The target is a class A beta-lactamase catalytic domain-containing protein from Actinomycetes.

Target sequence: MRSQTEWSILAVEADTGEVLIESDPDLLLPTASVGKVFLLHHLAELLDEDESLGRLLLRKDSVEPVADSGLWQHLDVPALTLNDCARLVGAVSDNLATNVLLDHVGLAPVQAVASRLAPGGSMLNDSVRDVRTPEDPPTLSLGCAADWVAYFRTPHPTVLSWLAPATDLSMVSSAFGLDPLAHTGPVPTDLANRLQVWSKTGTDDGVRAEVGLLDVAGRRAAYAVICRFEGEVVPVLGQMRAYGTLLLDVLQGG

Starting nanobody (VHH) binder, numbered sequentially along its chain: ELQLVESGGGLVQAGGSLTVSCAASGRTIFTLDLAWSRQAPGKERELVAGIDEGGVTFYADTVKGRFTISRDNAKNTLYLQMNSLKPEDTAMYYCAATDGILGTKVENYDYWGQGTQVTVSG

This is the structural model for those sequences.
Amino acid sequence: MRSQTEWSILAVEADTGEVLIESDPDLLLPTASVGKVFLLHHLAELLDEDESLGRLLLRKDSVEPVADSGLWQHLDVPALTLNDCARLVGAVSDNLATNVLLDHVGLAPVQAVASRLAPGGSMLNDSVRDVRTPEDPPTLSLGCAADWVAYFRTPHPTVLSWLAPATDLSMVSSAFGLDPLAHTGPVPTDLANRLQVWSKTGTDDGVRAEVGLLDVAGRRAAYAVICRFEGEVVPVLGQMRAYGTLLLDVLQGG
Amino acid sequence: ELQLVESGGGLVQAGGSLTVSCAASGRTIFTLDLAWSRQAPGKERELVAGIDEGGVTFYADTVKGRFTISRDNAKNTLYLQMNSLKPEDTAMYYCAATDGILGTKVENYDYWGQGTQVTVSG
């Protein structure tokens, strides 16, 4: 047998809950950076209580350096506001901003948010690490499509605002024909279609996941496509794009 | 060469249930994306439901919640379970397959069966 893939997939019409696409929506799989949405939601609730927290300056050197996704590790600026850290997490899945925010608010409160919002067991298990030891949680996050679709049917609007400029449109969203660097707001991709997406991706060895909300001319789909796999990633990305094409077709009345 | 043969159609009362089947021969279906379509008298053929090789499904709005598509790769067979049938569901039901990408349009499918008639009386 060659490499295997495992999928947890759900897409629903956001207003009605009507199922559009479905496979094993309750299957928990690793989701890498998708779990950062729980952090963003916790921050959004804190800002609901006290908007001024968004202007709090947080220092880069409050945590150990961490590699991979993000921009802040490459910038000279030693501090960013809480809002700007959240914007980096949403836009580029910034690992350093994630860990600075988790150091500030604590992992335990974020996990409490996940327990409340995600009855299927989706969770942010840890901070981001360059290397995981046997004493560390084995994955950054776990998730199932059902939990994430439930979230994106009624998402916190501040979380959406942080996800709107997401630049990783390489998976499901690669089917949507958007400019990854310039798709904020309701910019038409052609004259017949107005398309917007708010999404979060997760990437790790053997993991590709995307969760979000898609709006096509006022019809909205909450969706989650989560894959654990062995073997080559390019075929998995191709299949995720195919699910994006199917989602567009089904949402447009196909 | 892939052959698709539908069966299980018939006459059923409104509100009733019926399962139609599609037996494939000449080739295994496990690498194929599959669908059911239907054509009512005087209307164009339309996709009803689809299922990809990994089990991901979609349904037309008109059948959602009432119909269930499934596949049994070991038996080389595709199924459509139809519940809460309405007179509007009366049609010839066709099995379809593609080596390409699952889609909601007839043009997405390369292989077709000859159909099985489902008639729902009110």

All structures and changes in binding described here are computational predictions, not experimental observations.

## Mutant 1: L102F

The mutation L102F, in the binder's CDR3, lowers predicted affinity relative to the starting design, our first incumbent. Leu102 only grazes target Leu246. The phenylalanine mutant cannot be placed reliably on the target, so its contacts offer no explanation, and leucine stays.

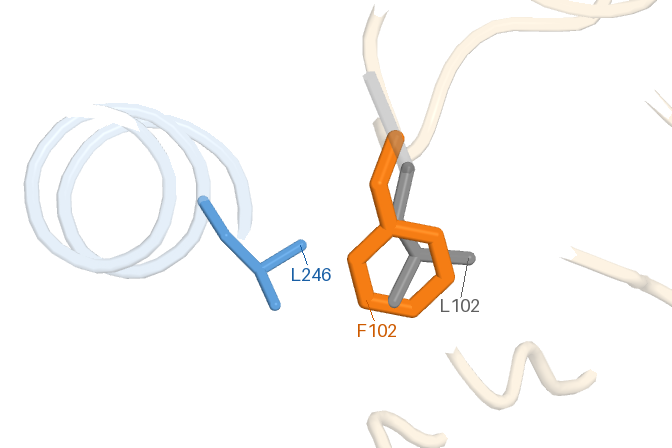
L102F is overlaid on the earlier design's pose near target Leu246, with the old side chain in gray, the new one in orange and the target in blue. Throughout, dashed lines are the polar contacts of just the one model drawn; some don't hold up in repeat predictions, and the text doesn't count them.

## Mutant 2: D52W

With D52W in CDR2, the nanobody is predicted to bind worse. Asp52 lies against target Tyr243 and forms a hydrogen bond with it. The mutant's binding position is uncertain, but a bulky indole is unlikely to reproduce that compact polar contact. Asp52 is retained.

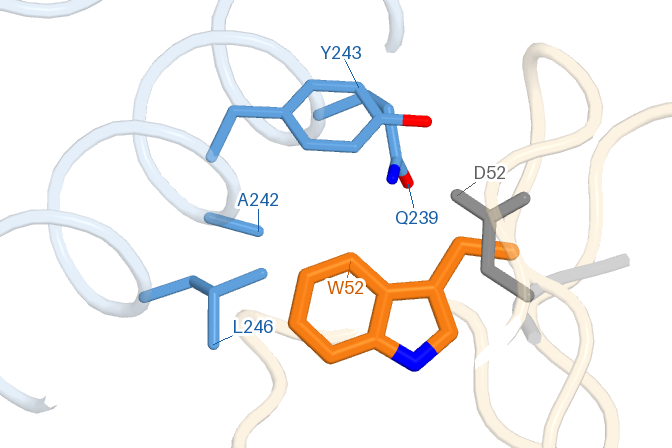
D52W is shown with target Gln239, Ala242, Tyr243 and Leu246.

## Mutant 3: T104R

The calculation disfavors T104R in CDR3. Thr104 rests against Asp249 and Val250 on a target helix. Arginine might be expected to pair with the aspartate, but no dependable model of the complex emerges to support this, and the incumbent stands.

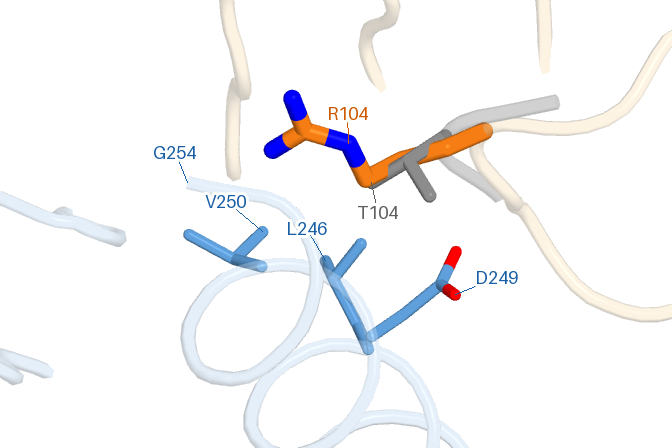
T104R is shown with target Leu246, Asp249, Val250 and Gly254.

## Mutant 4: V56Y

Predicted affinity falls with V56Y in CDR2. Val56 touches both Ser23 on a target strand and Tyr243 on a target helix. A phenol ring may be too large to sit between them, although the mutant's placement is too uncertain to tell. Valine remains.

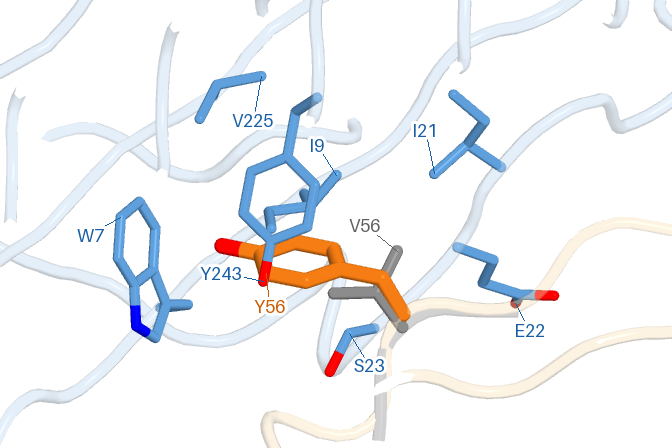
V56Y is overlaid on the earlier pose, among target residues including Trp7, Ile9, Ser23 and Tyr243.

## Mutant 5: V56F

V56F is computed to be unfavorable and is set aside. Valine's contacts with target Ser23 and Tyr243 again give way to a poorly defined complex. Since phenylalanine lacks tyrosine's hydroxyl, the rigid ring they share is the likelier problem.

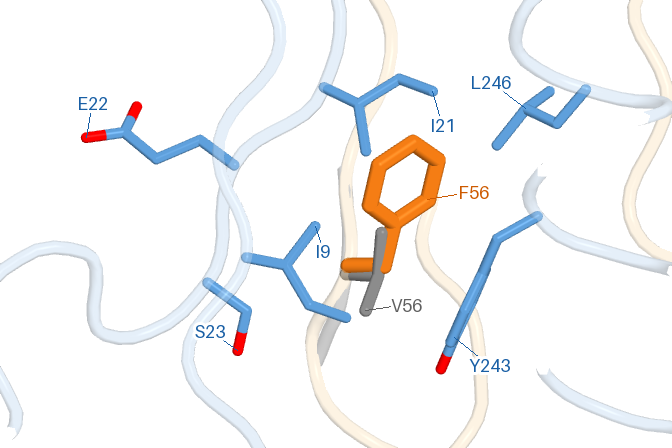
V56F is overlaid on the earlier pose near target Ile9, Ile21, Ser23 and Tyr243.

## Mutant 6: T104Y

The T104Y mutant has lower predicted affinity, so Thr104 is kept. The model cannot say with confidence what replaces threonine's packing against target Asp249 and Val250. Arginine and tyrosine differ in charge but are both much larger than threonine, which suggests a limit on size.

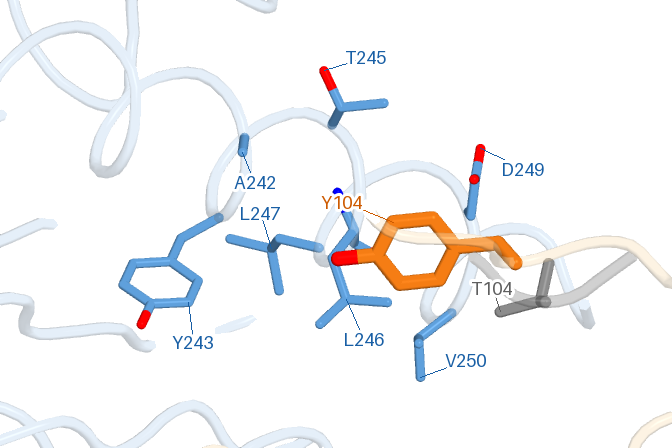
T104Y is overlaid on the earlier pose near target Thr245, Leu246, Asp249 and Val250.

## Mutant 7: G54Y

Predicted affinity rises sharply with G54Y in CDR2. Gly54, having no side chain, makes only glancing contact with target Ser23. Tyr54 lies against target Arg2, Thr5, Trp7 and Gln239 and forms a hydrogen bond with Arg2.

Tyrosine plausibly suits this mixed patch because its ring can cover nonpolar surface while its hydroxyl tolerates polar neighbors. This mutant becomes the incumbent.

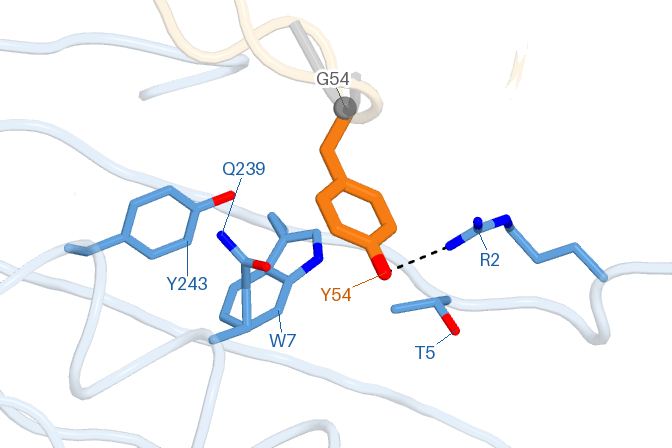
G54Y is shown with target Arg2, Thr5, Trp7, Gln239 and Tyr243.

## Mutant 8: V56L

Added to the Tyr54 design, V56L is favored by the calculation. Leu56 keeps valine's contacts with target Ser23 and Tyr243 and also reaches the strand residues Ile9 and Ile21. One carbon longer than valine, yet smaller than the aromatics tried earlier, leucine seems to fill this hydrophobic space without crowding it. The mutation is carried forward.

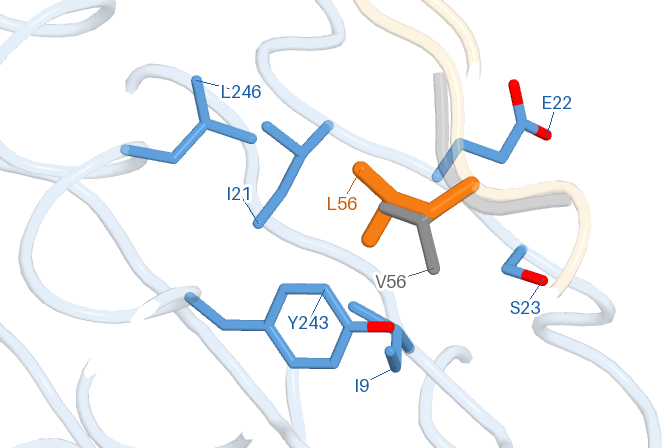
V56L is shown with target Ile9, Ile21, Ser23 and Tyr243.

## Mutant 9: Y54D

The Y54D mutant is predicted to bind worse. In the incumbent's model, Tyr54 contacts target Thr5, Trp7 and Gln239. Asp54 gains a salt bridge with target Arg2 but keeps only Trp7 of those three, and binder Leu56 loses contact with target Ser23. The ion pair apparently does not make up for the lost packing, so Tyr54 stays.

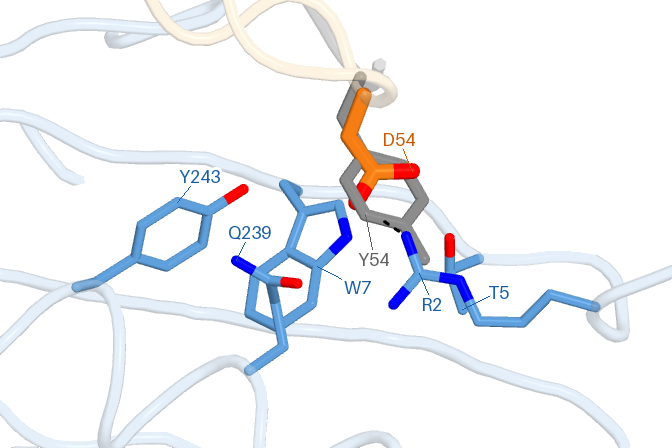
Y54D is shown with target Arg2, Thr5, Trp7 and Gln239.

## Mutant 10: D52S

With D52S, predicted affinity falls steeply. Asp52 provides packing and a hydrogen bond to target Tyr243, whereas the serine mutant has no trustworthy binding arrangement. Both a larger and a smaller replacement are now disfavored, suggesting that aspartate's particular reach and carboxylate matter. The incumbent is unchanged.

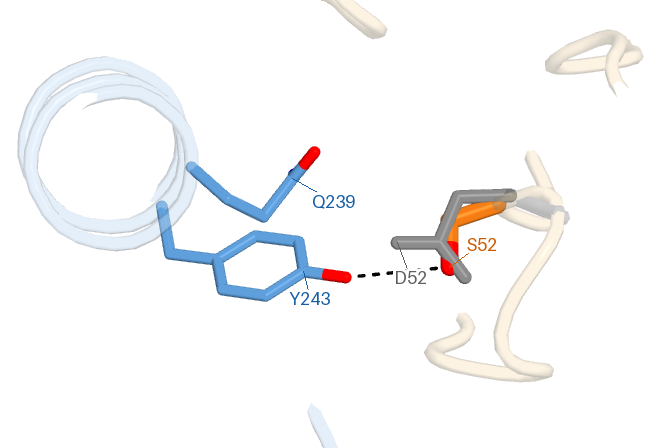
D52S is shown with target Gln239 and Tyr243.

## Mutant 11: I101F

In CDR3, I101F is computed to be favorable. Ile101 contacts only target Ala242, while Phe101 extends along the helix to cover Gly238 and Gln239 as well. Glycine and alanine leave a shallow helical surface, which probably suits a flat ring. Phe101 joins Tyr54 and Leu56 in the incumbent.

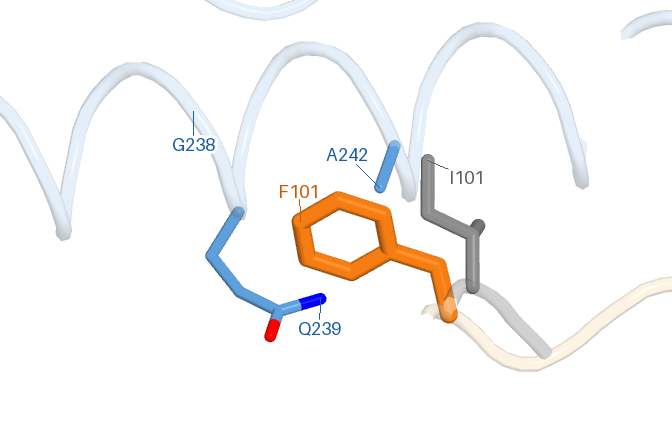
I101F is shown with target Gly238, Gln239 and Ala242.

## Mutant 12: F58Y

Predicted affinity is essentially unchanged by F58Y in CDR2. Either ring sits against target Leu246 and Val250, and the added hydroxyl gains no partner. With no clear advantage for tyrosine, the incumbent keeps Phe58.

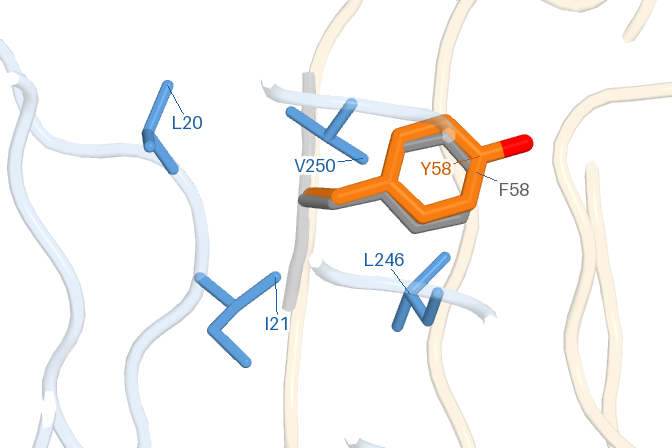
F58Y is shown with target Leu20, Ile21, Leu246 and Val250.

## Mutant 13: L56I

The calculation strongly disfavors L56I. Leu56 in the current incumbent touches target Ile9, Ile21, Glu22, Ser23 and Tyr243. Ile56 loses Ile21 and Glu22, and the backbone hydrogen bond between binder Thr57 and target Glu22 also disappears.

The two side chains are isomers, so shape is the likely cause. Branching at the beta carbon cannot be the whole explanation, because valine shares it and preserved that hydrogen bond in the starting design. Isoleucine's combination of an early branch and extra bulk may disturb the backbone pairing. Leu56 is retained.

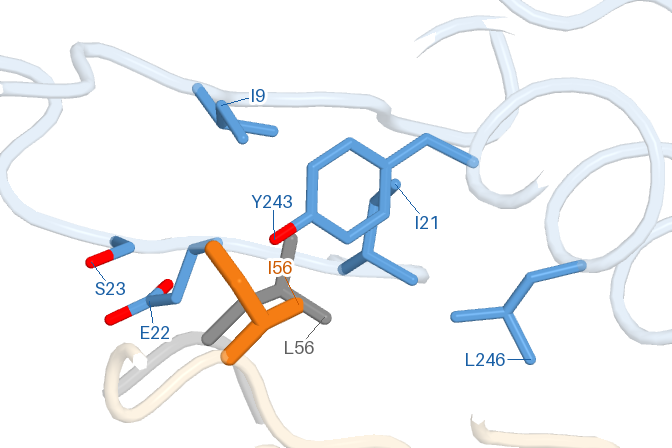
L56I is shown with target Ile9, Ile21, Glu22, Ser23 and Tyr243.

## Mutant 14: G103F

Predicted affinity is much lower with G103F in CDR3. Gly103 just brushes target Leu246, whereas Phe103 lies against target Thr245 and Asp249. That aspartate also gains a hydrogen bond from binder Thr104 and a salt bridge with binder Lys105, while binder Phe58 loses its contact with target Val250.

These contacts do not readily explain so large a fall. The loop may need glycine's flexibility, or the lost hydrophobic packing may outweigh the polar gains. Gly103 stays.

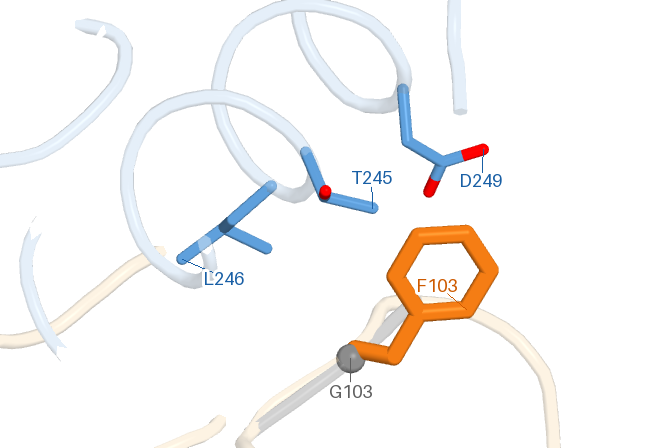
G103F is shown with target Thr245, Leu246 and Asp249.

## Mutant 15: F58A

F58A is computed to be unfavorable and is not adopted. Phe58 covers target Leu246 and Val250, but Ala58 reaches neither and only skims target Leu20 and Ile21. Given that tyrosine is tolerated, the useful feature here appears to be a ring large enough to reach the helix.

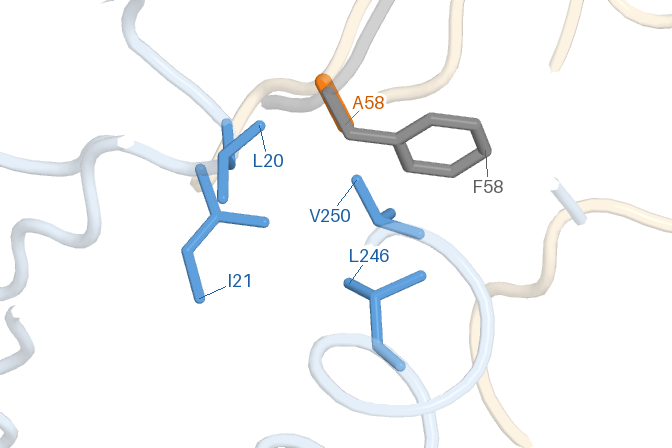
F58A is shown with target Leu20, Ile21, Leu246 and Val250.

## Mutant 16: T104V

The T104V mutant is predicted to bind about as well as the incumbent. Thr104 now contacts target Asp249 and Gly254, and Val104 keeps only Asp249. Valine resembles threonine in shape but has no hydroxyl, so compactness seems to matter more than polarity, consistent with the arginine and tyrosine results. Threonine remains.

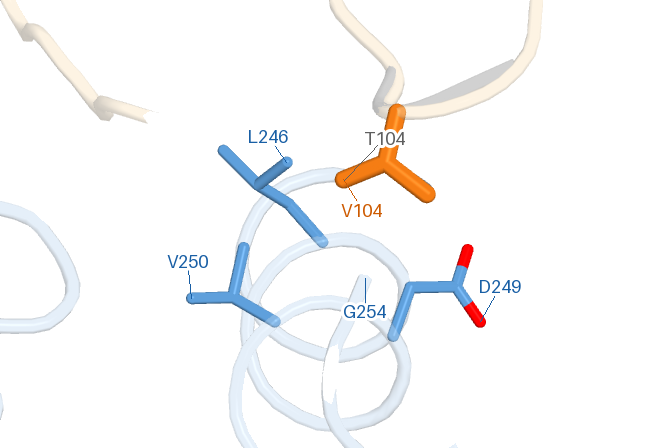
T104V is shown with target Leu246, Asp249, Val250 and Gly254.

## The resulting design

The best design carries G54Y, V56L and I101F. It is predicted to bind far better than the starting nanobody, and its interface is modelled with confidence.

Final sequence: ELQLVESGGGLVQAGGSLTVSCAASGRTIFTLDLAWSRQAPGKERELVAGIDEYGLTFYADTVKGRFTISRDNAKNTLYLQMNSLKPEDTAMYYCAATDGFLGTKVENYDYWGQGTQVTVSG

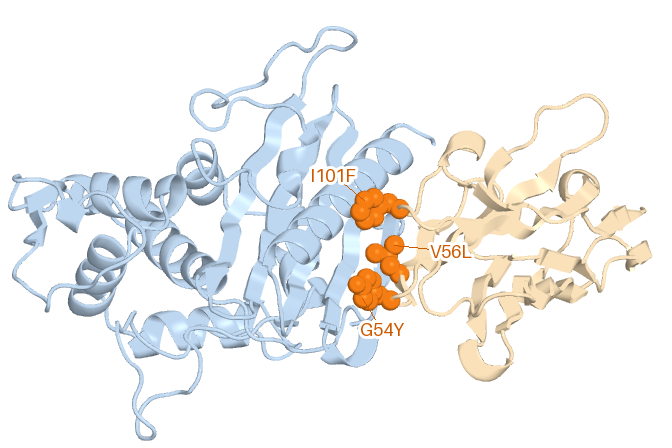
The final complex is shown with the target in pale blue, the binder in pale orange and the side chains that differ from the start as orange spheres.

## What the target wants from a binder

The predictions favor a binder whose CDR2 spans the target's strands and the adjacent helix. They prefer aspartate at binder position 52, hydrogen bonded to target Tyr243, and tyrosine at 54, covering the patch around target Trp7. Position 56 calls for leucine, which reaches target Ile9 and Ile21, and position 58 for phenylalanine or tyrosine against target Leu246 and Val250. In CDR3, they favor phenylalanine at 101 over target Gly238 and Ala242, glycine at 103, and a compact threonine or valine at 104.

The modelled interface also includes the backbone hydrogen bond from binder Thr57 to target Glu22. In the binder's framework, Lys64 forms a salt bridge with target Glu18 and a hydrogen bond to the backbone of target Val19, while Asp61 lies near the like charge of Glu18. Preferences at these positions are untested.

The calculations argue against replacing Asp52, shortening the side chains at 54 and 58, putting isoleucine or an aromatic ring at 56, and adding bulk at 102 through 104. Overall, they favor extending close packing while preserving existing contacts, and the mutants that gain a salt bridge but give up some of that packing are predicted to bind worse.